# Side-chain substitutions in a minibinder against Rpb5b

The target is RNA polymerase II subunit Rpb5b from Hexamita inflata.

Target sequence: MQSVQEKLVTAVGNLVDMLEYRGIDVSELAPLRALTIDDVQKELTPEYLKSLTIQLPTVAVYFAVDFARDTVTELKDTTIVVCFQKPKPSALVNKTAQVFHVDELMINITKNALVPQHERVSSKDEIKRILAQLMAEFTQLPVIFENDAMAKYIGSKSGELVRVIRKSKQAGEFVVYRAVM

Starting binder sequence: SLEEELKKLQNIKDEFEEFFEEELEKIIEKRDSLYKYNMGIYKHYKKDMLEDIAFVKRMIEKRAA

All structures and binding effects described here are computed, and would need confirmation by experiment.

## 1. F55V

Relative to the starting sequence, the initial reference, F55V is predicted to make a poorer binder. In the binder's second helix, F55 lies against target residues A136, Q140, L141 and P142. Valine, probably too short for this largely nonpolar patch, keeps no stable contact. Binder D48 and E51 also lose their salt bridges to target R178.

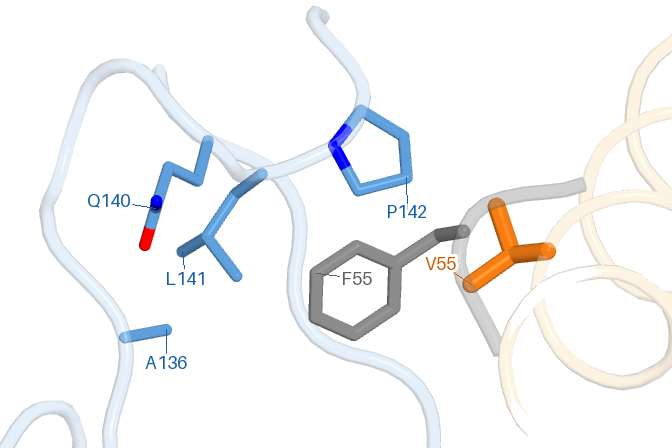
F55V beside target A136, Q140, L141 and P142, with the old side chain gray, the new one orange and target residues blue. The close-ups each come from a single predicted structure, whose polar contacts are dashed; the text goes by what most predictions agree on, which may be fewer bonds.

## 2. I12E and Y42E

The form carrying I12E and Y42E is predicted to perform far worse than the reference. Binder I12, in the first helix, rests on target R166, A171 and F174, while Y42, in the second, grazes target L114. The variant cannot be placed reliably. Burying charge against nonpolar surface is a plausible cause, though neither substitution is tested alone.

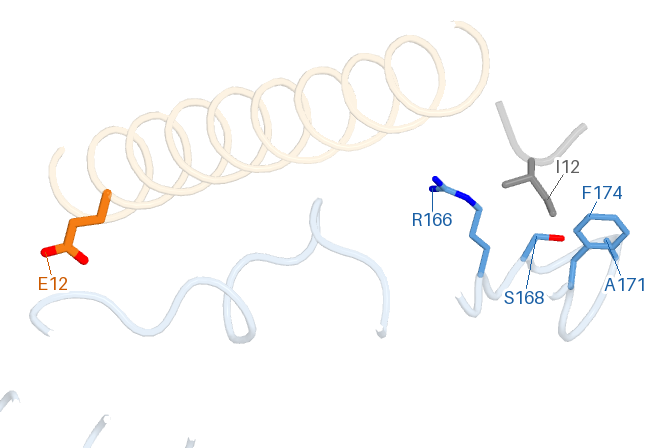
I12E, with the variant overlaid on the earlier design's pose, near target R166, S168, A171 and F174.

## 3. K36E

K36E likely makes the binder tighter than the reference. Neither lysine nor glutamate at this second-helix position holds a lasting contact with the target. Binder M59 newly meets target A136, but the contacts offer no direct explanation for the gain. This design becomes the reference.

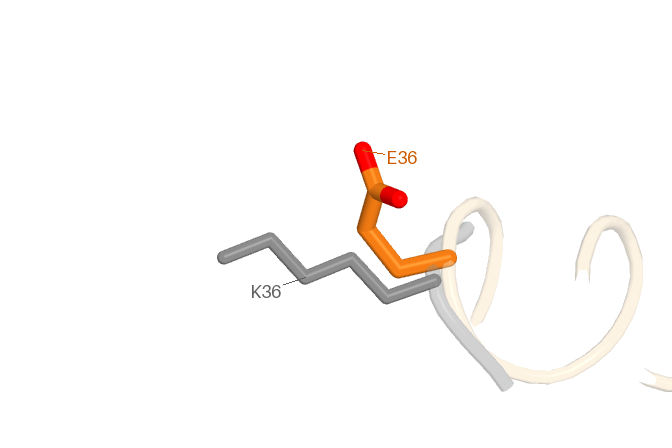
K36E, with no target residue near enough to be drawn.

## 4. D48N

For the D48N variant, computed binding is on par with that of the reference. Asparagine keeps this second-helix residue's backbone hydrogen bond and packing with target R178, but gives up the salt bridge. Binder D52 also loses one to target R166. The charge at position 48 appears dispensable, and the reference is unchanged.

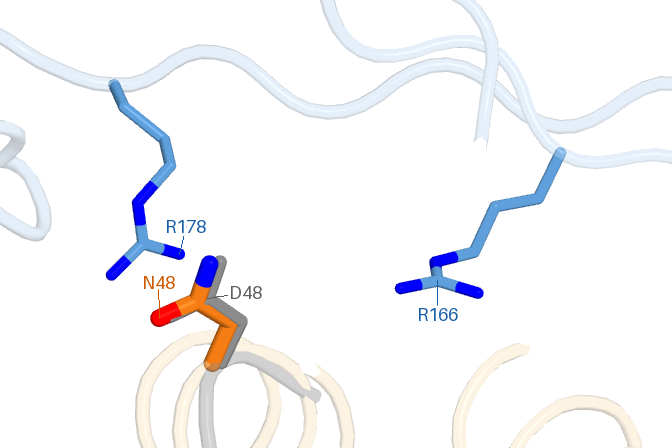
D48N with target R166 and R178.

## 5. E15Q and M49R

Carrying E15Q and M49R, the binder is expected to attach more firmly. In the first helix, Q15 keeps the hydrogen bond to target S168 and touches Q170, but loses the bond to the K169 backbone. In the second, arginine replaces methionine's packing against target R166 with a nearby like charge, ordinarily a liability.

Elsewhere, binder F16 gains target R166 and F174, and binder E23 gains target L114. Binder E5 and K8 leave F174, and binder I12 leaves R166. This repacking may underlie the gain, which cannot be assigned to either substitution. Both enter the reference.

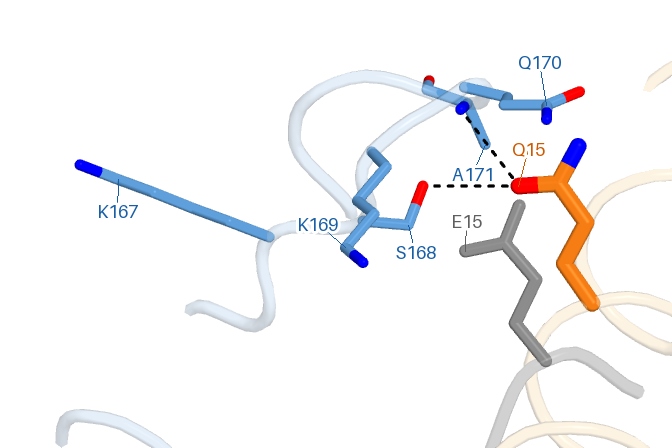
E15Q beside target K167, S168, K169, Q170 and A171.

## 6. I41F and H44S

Relative to the reference, I41F with H44S yields a far poorer binder in the prediction. Both lie in the second helix. I41 touches target I109 and L114, whereas phenylalanine retains only I109. The shorter serine loses the hydrogen bond from H44 to target D148. Either loss, or both, could be responsible.

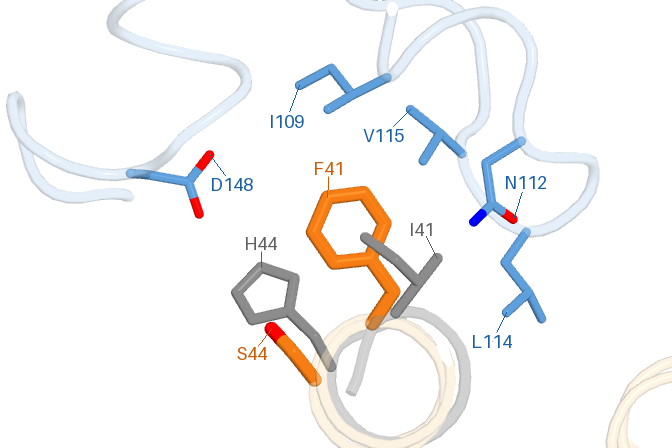
I41F and H44S near target I109, N112, L114, V115 and D148.

## 7. I41N and F55D

Against the target, the form with I41N and F55D is modelled as performing far worse than the reference. Binder I41 covers target I109 and L114, and binder F55 covers target L141 and P142. No dependable arrangement of the complex emerges after substitution, probably because polar groups replace hydrophobic ones at two separate patches.

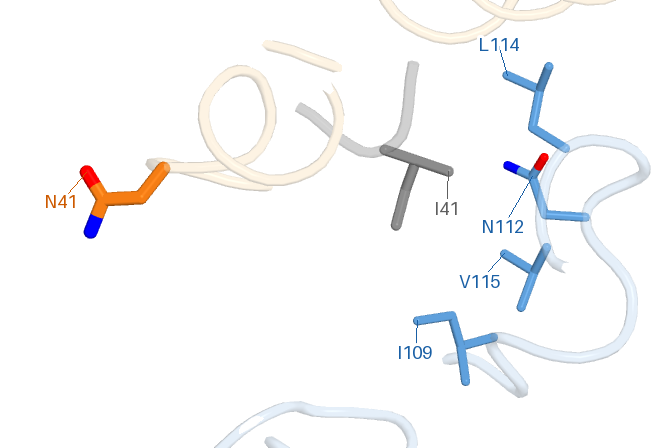
I41N, with the variant overlaid on the earlier design's pose, near target I109, N112, L114 and V115.

## 8. R63E

R63E likely leaves the binder neither tighter nor looser than the reference. Near the end of the second helix, arginine leans on target M135, which glutamate only brushes. Tolerance of both the charge reversal and the reduced packing suggests a peripheral contact. R63 is retained.

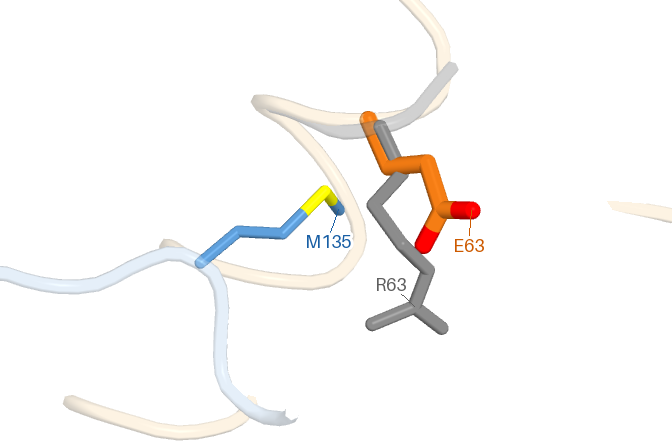
R63E beside target M135.

## 9. L34F

Predicted binding of the L34F variant matches that of the reference. In the loop between the binder's helices, leucine only skims target I107, while the larger phenylalanine settles against it. The added nonpolar contact brings no evident benefit, and leucine stays.

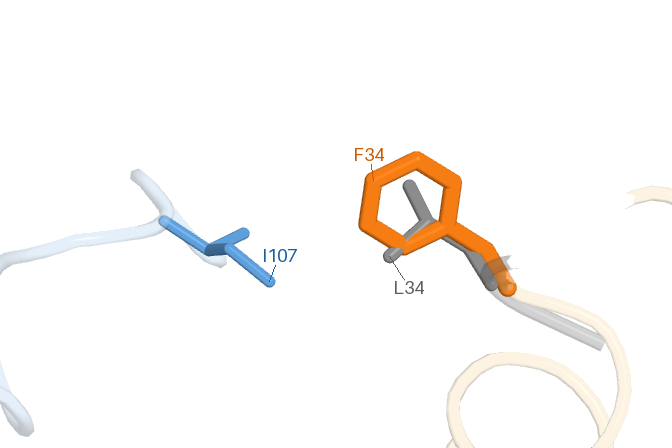
L34F beside target I107.

## 10. Q15E and E61L

With Q15E and E61L, the binder is predicted to hold the target more firmly. The restored glutamate hydrogen-bonds to target S168, regains the K169 backbone and lies against both residues. Position 61, in the second helix, has no persistent target contact before or after. Binder F16 gains target S168, binder D52 gains target R166, and binder I41 trades target L114 for N112.

Glutamate's better fit to this loop is a reasonable explanation, but an indirect effect of leucine, which favors helices, cannot be excluded. Both substitutions pass into the reference, which retains K36E and M49R.

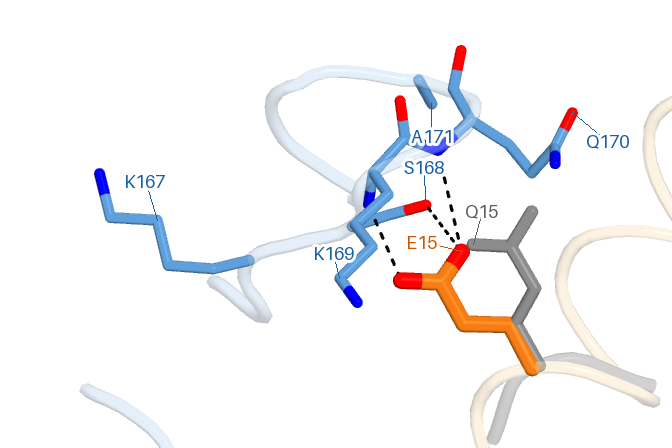
Q15E beside target K167, S168, K169, Q170 and A171.

## 11. L34H and I41T

Together, L34H and I41T make a poorer predicted binder than the reference. Histidine, like leucine, has only marginal contact with target I107. Threonine exchanges isoleucine's contacts with target I109 and N112 for L114, and binder D52 loses its packing on target R166. The smaller, more polar residue at position 41 is the likelier cause, although it is not isolated.

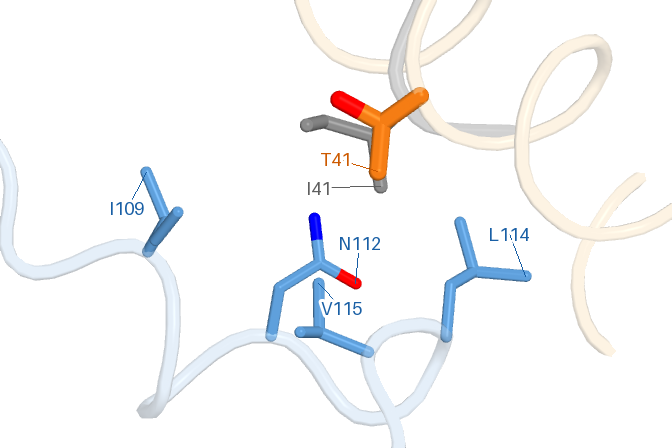
I41T among target I109, N112, L114 and V115.

## 12. Y37F and K62R

The form bearing Y37F and K62R performs on a par with the reference in the model. In the second helix, F37 keeps tyrosine's contact with target I107 and adds I109. R62 hydrogen-bonds to the backbone of target M135, where lysine merely grazed M135 and Q140. These extra contacts give no net gain, and neither substitution is kept.

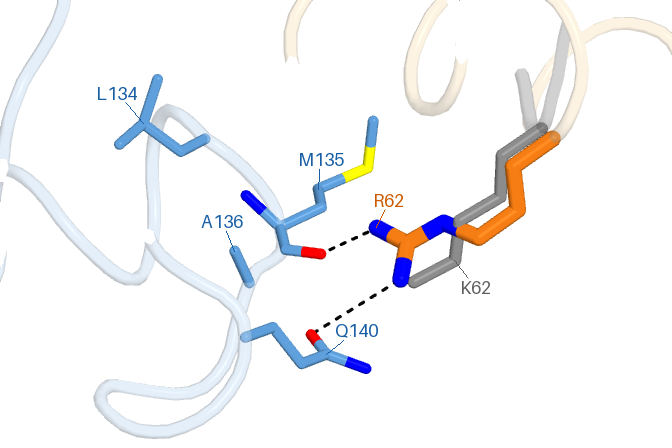
K62R near target L134, M135, A136 and Q140.

## 13. E23F

E23F likely makes the binder far looser than the reference. Both side chains at this first-helix position touch target L114, but contacts change further along the helix. Binder E5 and K8 gain target F174, and binder N11 bonds to target Q170. Meanwhile, binder E15 loses packing on target K169, and binder F16 leaves target R166 and S168. The bulky ring may shift the helix, even though it suits a leucine neighbor chemically.

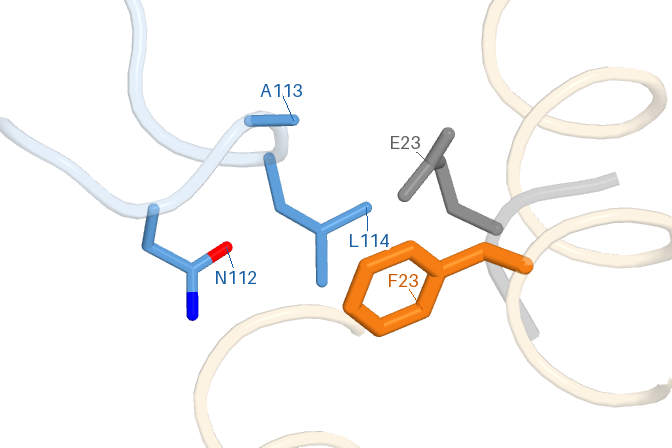
E23F beside target N112, A113 and L114.

## 14. D48N

Assessed on the present reference, D48N again gives equivalent predicted binding. The backbone hydrogen bond and packing with target R178 persist. Asparagine removes the salt bridge, but also a close like-charge approach to target D148. These effects may offset, although the agreement with design 4 suggests that this charge simply matters little. D48 remains.

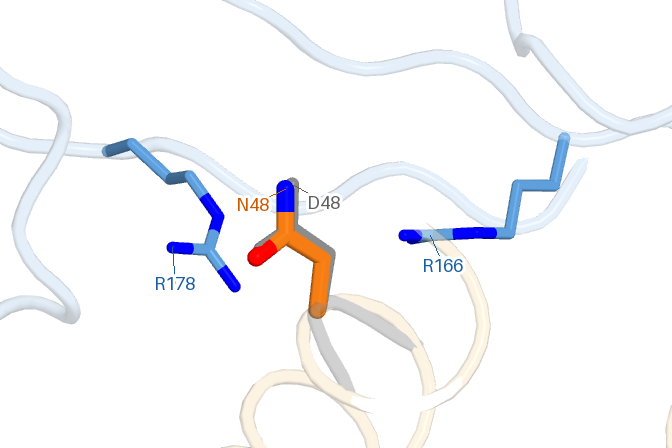
D48N with target R166 and R178.

## 15. E51Q

Carrying E51Q, the binder is expected to attach about as firmly as the reference. This second-helix residue exchanges its salt bridge to target R178 for a hydrogen bond. A neutral partner seems sufficient, perhaps because binder D48 and D52 still supply negative charge. The substitution is not carried forward.

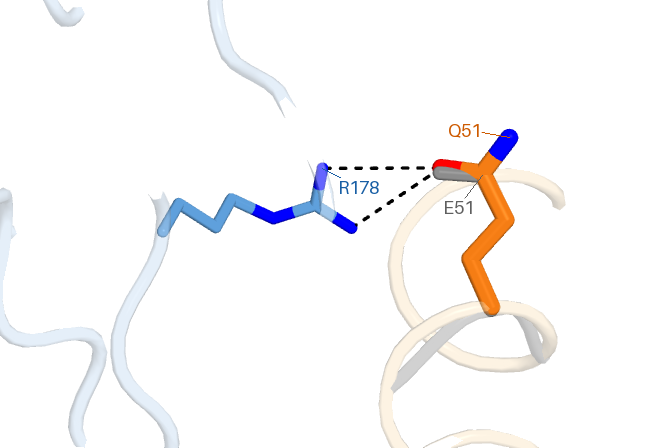
E51Q beside target R178.

## 16. L34A

Relative to the reference, L34A gives an equivalent binder by prediction, and is not adopted. Alanine loses the loop's faint contact with target I107. Since both larger and smaller residues are tolerated here, position 34 appears to contribute little, which supports I41T as the cause of the decline in design 11.

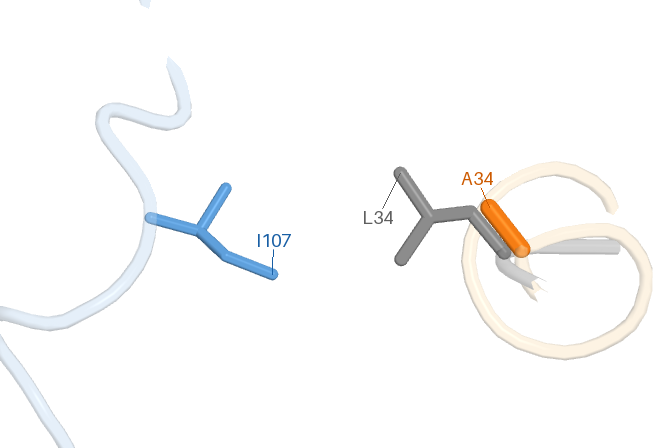
L34A near target I107.

## The resulting binder and the target's preferences

The best binder is design 10, which differs from the start by K36E, M49R and E61L and is predicted to bind far better. Its interface is modelled with confidence, although the contacts do not readily explain the value of these substitutions.

Final binder sequence: SLEEELKKLQNIKDEFEEFFEEELEKIIEKRDSLYEYNMGIYKHYKKDRLEDIAFVKRMILKRAA

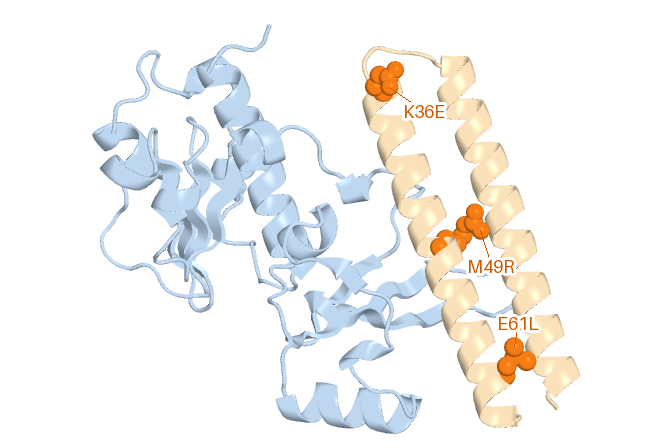
The final complex, with the target pale blue, the binder pale orange and side chains that differ from the start shown as orange spheres.

The predictions favor hydrophobic side chains at several patches. Binder F55 supplies a large ring for target L141 and P142, and is the anchor best supported by a single substitution. Isoleucine suits binder position 41, against target I109 and N112, and position 12, against A171 and F174, though both were varied only in pairs. Binder L9, F16, I53 and V56 also surround target F174, while F19, F20 and Y42 cover target L114.

Polar contacts complete the modelled interface. Binder E15 hydrogen-bonds to target S168 and the K169 backbone, and binder H44 to target D148. Binder D48, E51 and D52 engage target R178, with D52 also bridging to R166. Either D48 or E51 can become an amide without apparent cost.

The predictions argue against shrinking F55, placing phenylalanine at binder position 23, and introducing polar or charged groups at the hydrophobic anchors. They show no benefit from the extra contacts tried at binder positions 34, 37 and 62.